Q: The target is the transcription regulator TrmB C-terminal domain-containing protein from Burkholderiales, possibly just one domain of it.

Target sequence: MAALAQPDNDTFMWFYEGADAIDRKTVDLIQAAGQRIWIKGPDALISPLLPELQAACERGVQVIIIGFGTGIQDLKRHPDMQVLPHEGDATVSRGATDVMLTMTTDFDGVLISTRVPGLAPSASYARNRSIIYVVQTLLLHEIYLAEMLTSMGDEIEGRFGKGLARLRKKYRPPGMEKHVLEGS

Starting binder: MDELIKQARKMTDAQLINARMIMVAVYNYLSSHADGDLSDDEREELKRDAARILDGIDDVLGERARERRRQ

Backbone model:
Amino acid sequence: MAALAQPDNDTFMWFYEGADAIDRKTVDLIQAAGQRIWIKGPDALISPLLPELQAACERGVQVIIIGFGTGIQDLKRHPDMQVLPHEGDATVSRGATDVMLTMTTDFDGVLISTRVPGLAPSASYARNRSIIYVVQTLLLHEIYLAEMLTSMGDEIEGRFGKGLARLRKKYRPPGMEKHVLEGS
Amino acid sequence: MDELIKQARKMTDAQLINARMIMVAVYNYLSSHADGDLSDDEREELKRDAARILDGIDDVLGERARERRRQ
């Protein structure tokens, strides 16, 4: 698996705070990418990056977007750019996923940022190979799921419910169906 | 390991706790999942890498907890 890069073992994570620093790092990573960019997040967080993602496509970089929200159909700005609805329908789950951007570039780095309205934005960037492997595997499995729902969505929803409701209910953490405030 | 500790000492408690949560999730994922492309040796190597980082974070957090008790 070519994704097991050998990053610098002595430096495991960088941290960024504030929208400007996070935006600059995100754009720098997109501009530096030479092979692939996989990015997951809400349409509102991805939309400002579209000029840079389009430019990456023009360089021949594989760009795959896993999108949330009602505007994901507006994200495709290049014929080679793939835009996949999260879990088939782009439904935004409550919790961290509706405010998180997850991006990996070239199998050698992962950026995870969080932008909750009313809270200070923060991000973590990692070149640590264990973090890279796990996050890339997560994104790959989300790509697989989106492809399966595109190809066999009616059959899958027939068995597991619309929007995979029977699976979401089966595996929902205890307390999630009550209130957000009861967390943990 | 020296660079890991140097980096961890520059981090706030909040950053260390967040990084710790990430590395625990990574370690647990590697412990529970098989990947056809990843040999058992490669998986164990990645688990050791995550554990090493967890140990470094815990060393710095423990050092700070001891310093707070002296104050």

How does this 71-residue minibinder sit?

A: The prediction cannot place it with confidence. All structures and binding outcomes here come from computation, not measurement.

Q: What does arginine in place of the binder's Asn18, on its second helix, do?

A: Asn18 has no reliable contacts to lose. The variant comes out ahead in the prediction and becomes the parent sequence. Arg18 lies against target Phe15, forms a salt bridge with Glu17 and hydrogen-bonds to Ser124, so its reach and charge probably anchor the binder to these strands.

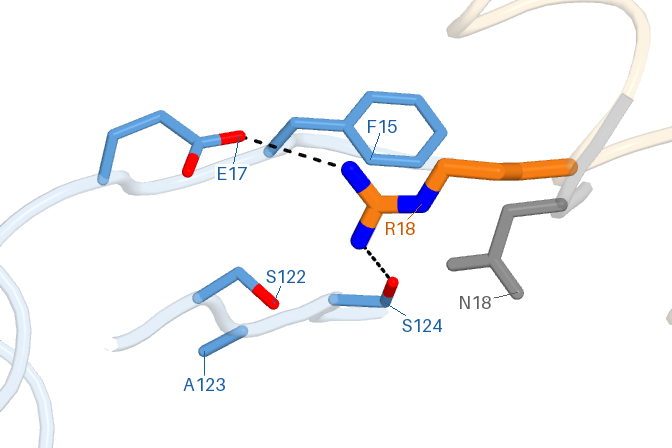
Arginine in place of Asn18 near target Phe15, Glu17 and Ser124, with the old side chain gray, the new orange and target residues blue. Only one of the repeated predictions is pictured each time, with dashes for its possible hydrogen bonds; a bond that most other predictions lack is treated as absent in the text.

Q: And valine in place of Leu46, with asparagine in place of Asp49?

A: On the third helix, Leu46 rests against target Arg129, Ser130 and Tyr133, while Asp49 hydrogen-bonds to Asn128 and Ser130. The pair is expected to hurt badly, and no dependable pose remains. Valine may be too short, though either substitution could be responsible.

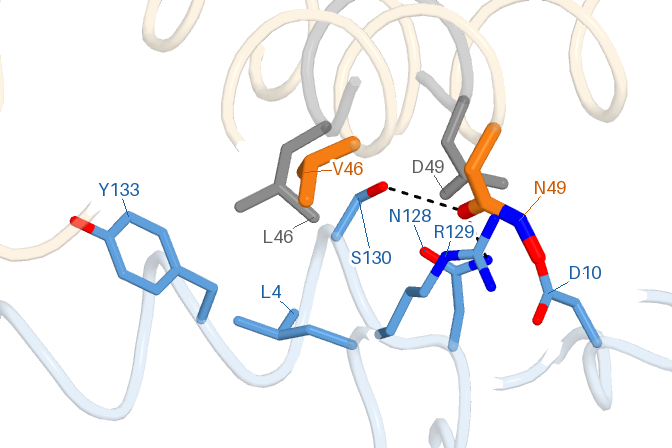
Valine in place of Leu46 and asparagine in place of Asp49, near target Asn128, Arg129, Ser130 and Tyr133.

Q: What about glutamate in place of Ile22 and asparagine in place of Val26?

A: Ile22 contacts target Met13 and Ile131; Val26 meets Ser130, Ile131 and Val134. This variant comes out far behind in the prediction, with its placement uncertain. Burying polar groups against that largely hydrophobic surface is probably costly.

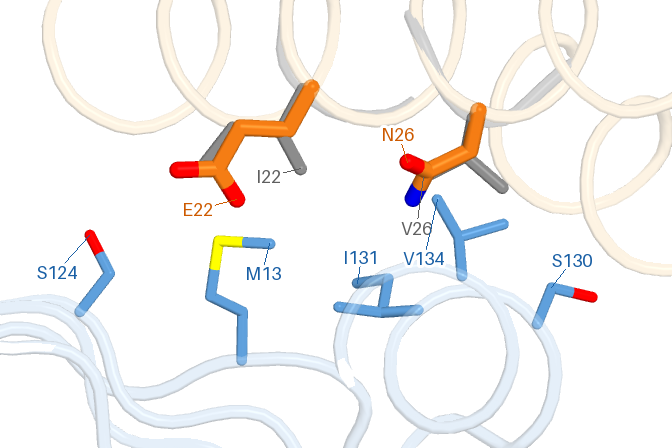
Glutamate in place of Ile22 and asparagine in place of Val26, overlaid on the earlier pose near target Met13, Ile131 and Val134.

Q: Tyrosine in place of Gln7, with methionine in place of Glu45?

A: Gln7, on the first helix, touches target Thr11 and Phe12 and hydrogen-bonds to the backbone of Phe12 and Met13. Glu45 grazes target Arg129. The prediction is about level, so the parent sequence stays. Tyr7 adds packing with Met13 but loses the Phe12 hydrogen bond, and Met45 leans on Arg129; gains and losses may cancel.

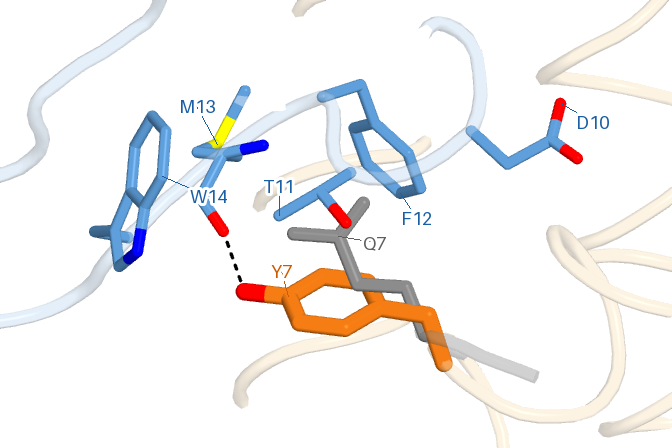
Tyrosine in place of Gln7, beside target Thr11, Phe12 and Met13.

Q: Leucine in place of Gln15, and tryptophan in place of Val26?

A: Gln15 lies on target Phe15, and Val26 against target Ser130, Ile131 and Val134. Together the substitutions are expected to hurt severely. The binder no longer settles into a pose, perhaps because tryptophan overfills valine's space, although leucine may contribute.

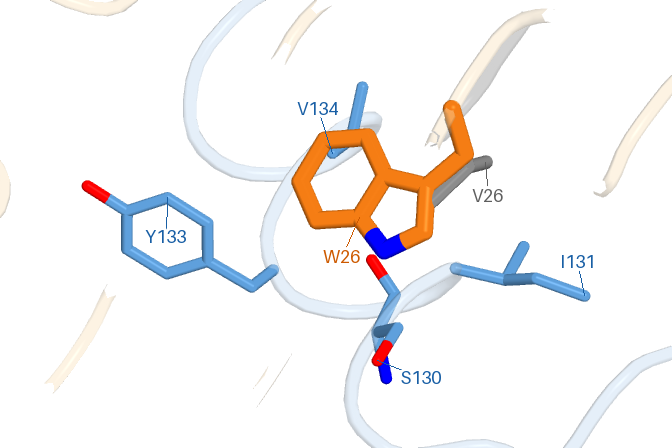
Tryptophan in place of Val26, overlaid on the earlier pose near target Ser130, Ile131 and Val134.

Q: How about glutamine in place of Arg18, plus phenylalanine in place of Ala25?

A: Arg18 engages target Phe15, Glu17 and Ser124, while Ala25 has no consistent partner. The variant comes out ahead in the prediction and is the new parent sequence. Gln18 gives up the salt bridge but keeps the other contacts. Phe25 reaches target Val134 and Leu138, and binder Tyr29 also gains Leu138. Added hydrophobic burial may outweigh the lost charge pair.

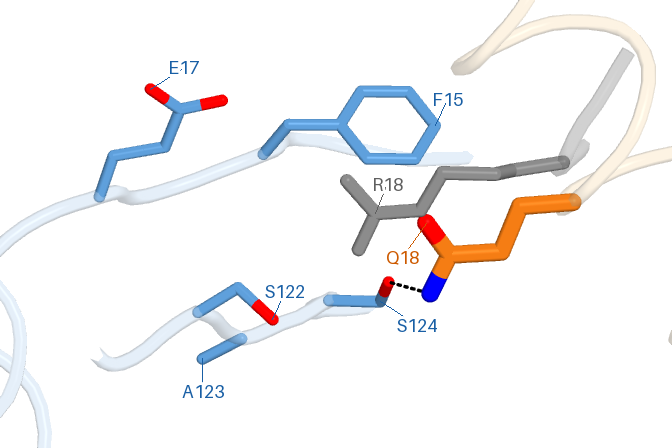
Glutamine in place of Arg18, near target Phe15, Glu17 and Ser124.

Q: Asparagine in place of Phe25, with arginine in place of Glu45?

A: Phe25 covers target Val134 and Leu138, and Glu45 now forms a salt bridge with target Arg129. The combination is expected to hurt, and the pose becomes unreliable. Losing the ring and facing Arg129 with a like charge are both plausible causes.

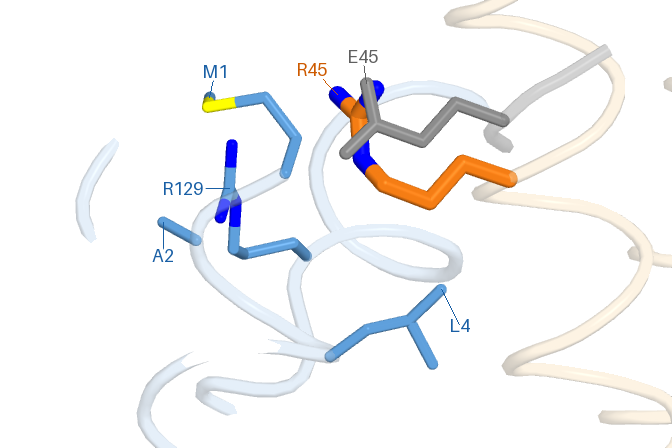
Arginine in place of Glu45, near target Arg129.

Q: Glutamate in place of Asp35, and glutamine in place of Glu45?

A: Asp35, in a binder loop, skims target Tyr133, Thr137 and His141; Glu45 pairs with target Arg129. This one comes out behind in the prediction. Glu35 reaches Thr137, but Gln45 loses hold of Arg129, and binder Asp49 loses its hydrogen bonds to Asn128 and Ser130. That weakened polar network may explain it.

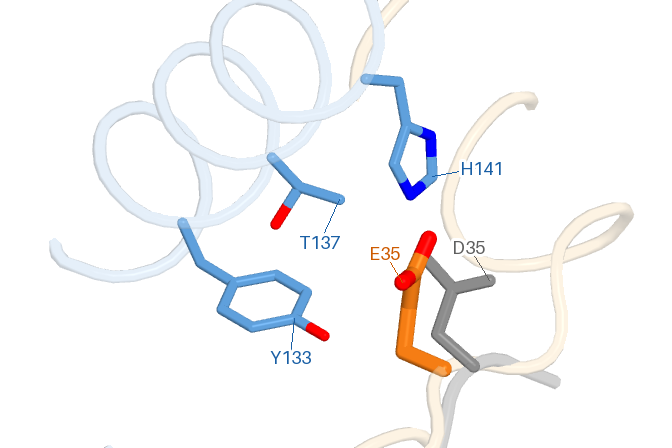
Glutamate in place of Asp35, near target Tyr133, Thr137 and His141.

Q: What happens with valine in place of Leu4 and arginine in place of Gln18?

A: Leu4 touches target Phe12; Gln18 contacts target Phe15 and Ser124. The pair is expected to help greatly and is carried forward. Val4 keeps Phe12, while Arg18 stays on Phe15 and hydrogen-bonds to Ser122 as well as Ser124. Arginine's reach may matter, but the substitutions cannot be credited separately.

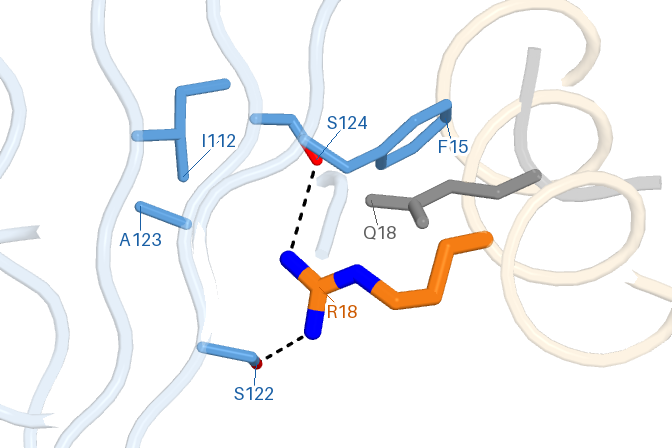
Arginine in place of Gln18, near target Phe15, Ser122 and Ser124.

Q: Leucine in place of Phe25, by itself?

A: The ring sits on target Val134 and Leu138. Replacing it is expected to hurt. Leu25 only brushes those residues, suggesting that this position needs the ring's size as well as hydrophobicity.

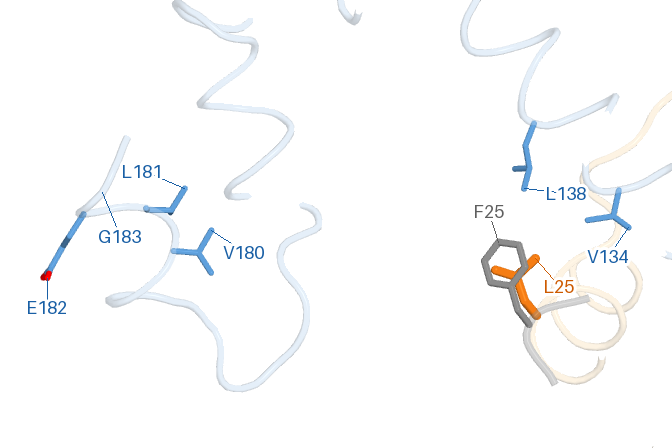
Leucine in place of Phe25, near target Val134 and Leu138.

Q: Aspartate in place of Glu42?

A: Glu42, on the third helix, makes only glancing contact with target Met1 and Leu4. Little changes in the prediction, and the parent sequence stands. Asp42 has no lasting partner, so this position appears peripheral.

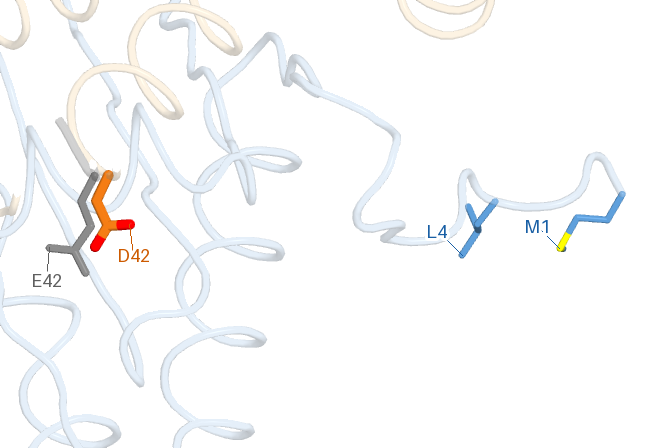
Aspartate in place of Glu42, near target Met1 and Leu4.

Q: Valine in place of Ile22, with asparagine in place of Asp37?

A: Ile22 nestles against target Met13 and Ile131, and the loop residue Asp37 grazes target Tyr133. In the prediction, the variant comes out far behind. Val22 keeps the same partners and Asn37 remains marginal, so the contacts do not explain so large a drop.

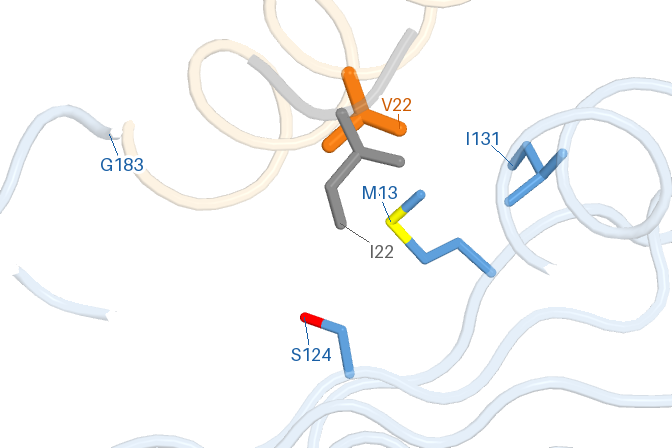
Valine in place of Ile22, near target Met13 and Ile131.

Q: Alanine in place of Glu3, and asparagine in place of Asp49?

A: Glu3 sits near the like-charged target Asp10, and Asp49 hydrogen-bonds to target Asn128 and Ser130. The variant comes out about even in the prediction and is not kept. Ala3 removes the like charge, and Asn49 preserves the bonds. That tolerance points to Val46 as the likelier cause of the earlier setback involving Asn49.

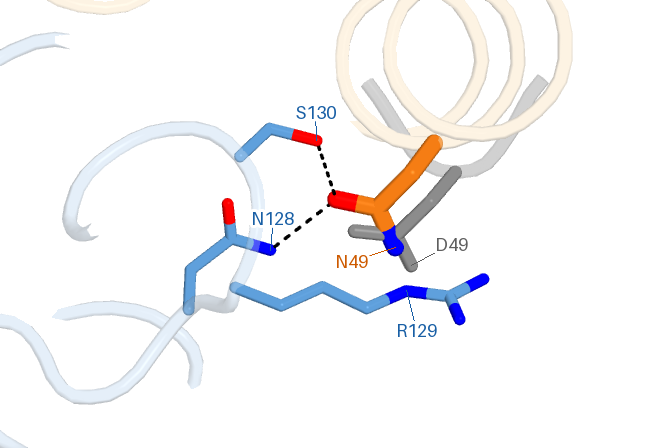
Asparagine in place of Asp49, near target Asn128 and Ser130.

Q: Histidine in place of Phe25, tyrosine in place of Leu46 and methionine in place of Ile57?

A: Phe25 meets target Val134 and Leu138, Leu46 meets Arg129, Ser130 and Tyr133, and Ile57 meets Phe12. These substitutions are expected to hurt considerably. Tyr46 retains leucine's partners, but His25 scarcely reaches its own and Met57 slips off Phe12. Thinner hydrophobic packing is a likely reason.

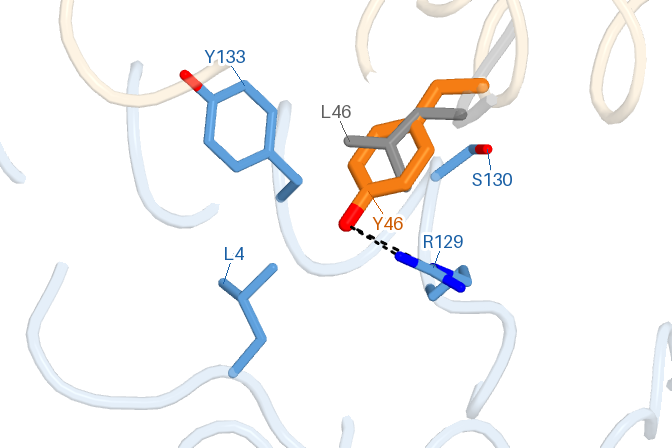
Tyrosine in place of Leu46, near target Arg129, Ser130 and Tyr133.

Q: Alanine in place of Ser32?

A: Ser32, on the second helix, has no regular contact with the target. The expected effect is negligible, so the parent sequence is retained. Ala32 is also out of contact, and although binder Arg18 loses its bond to target Ser122, that seems to cost little.

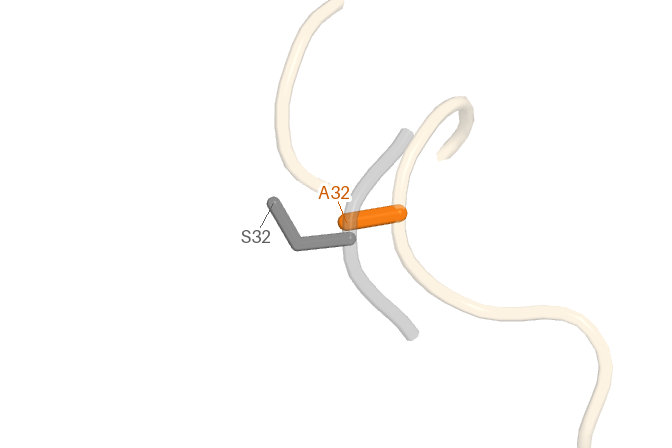
Alanine in place of Ser32, with no target residue close enough to draw.

Q: Leucine in place of Val4, phenylalanine in place of Met11 and methionine in place of Gln15?

A: Val4 touches target Phe12, Gln15 touches target Phe15, and Met11, in a binder loop, spans both rings. The prediction has this variant coming out far behind. Every replacement keeps the same partners, which leaves the loss unexplained, though crowding is possible.

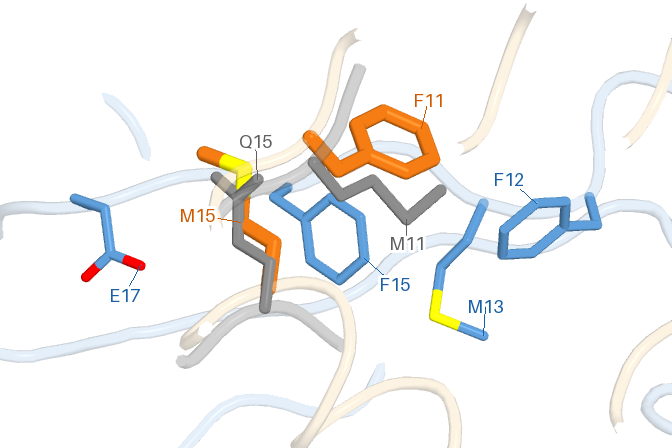
Phenylalanine in place of Met11 and methionine in place of Gln15, near target Phe12 and Phe15.

Q: Valine in place of Met23, alanine in place of Arg48 and asparagine in place of Asp49?

A: Met23 rests on target Ile131, Arg48 has no steady partner, and Asp49 bonds to target Asn128 and Ser130. The set is expected to help and becomes the parent sequence. Val23 only skims Ile131, Ala48 stays out of contact, and Asn49 keeps the hydrogen bonds. Binder Ala8 gains target Phe12, while binder Ile22 loses Ile131. These shifts offer no clear reason for the gain.

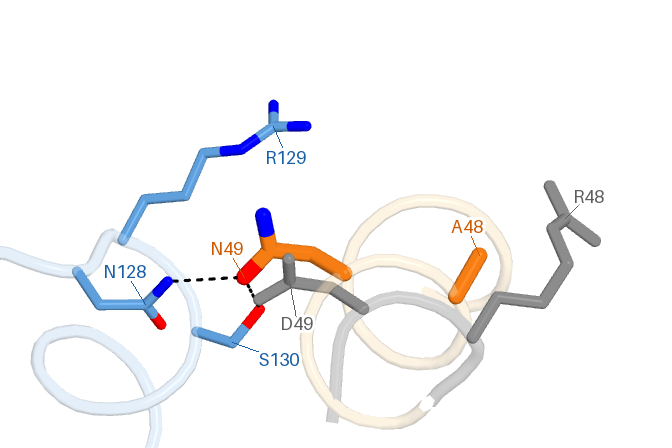
Alanine in place of Arg48 and asparagine in place of Asp49, near target Asn128, Arg129 and Ser130.

Q: Which design is best overall?

A: That latest variant, which comes out far ahead of the start in the prediction and has a confidently modelled interface. It carries Val4, Arg18, Val23, Phe25, Ala48 and Asn49.

Final sequence: MDEVIKQARKMTDAQLIRARMIVVFVYNYLSSHADGDLSDDEREELKANAARILDGIDDVLGERARERRRQ

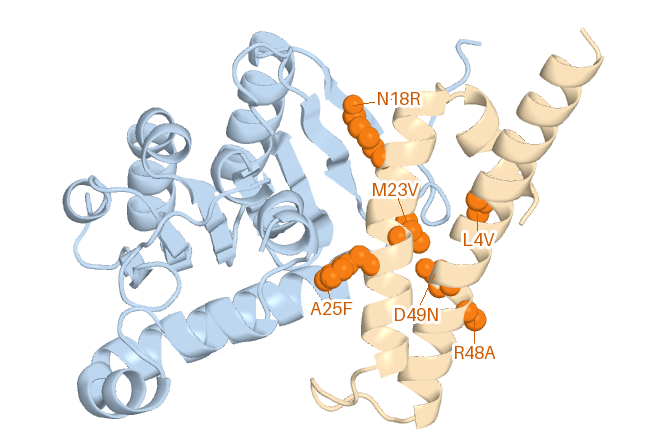
The final complex, with the target pale blue, the binder pale orange and side chains that differ from the start as orange spheres.

Q: What does this target want from a binder?

A: The predictions favor hydrophobic cover on two surfaces. Target Phe12, Met13 and Phe15 are met by binder Val4, Gln7, Ala8, Met11, Gln15, Ala19, Ile22, Ile53 and Ile57. The target helix from Arg129 to Leu138 takes binder Phe25, Val26, Tyr29, Leu30 and Leu46, with a large nonpolar ring preferred at 25.

Among polar contacts, they favor arginine at binder position 18, which ends up paired with target Glu17, glutamate at 45 facing target Arg129, and asparagine or aspartate at 49 bonding to target Asn128 and Ser130.

They disfavor leucine at 25. On weaker evidence, from combined substitutions, they also argue against polar residues at 22, 25 or 26, tryptophan at 26, valine at 22 or 46, and removing the negative charge at 45.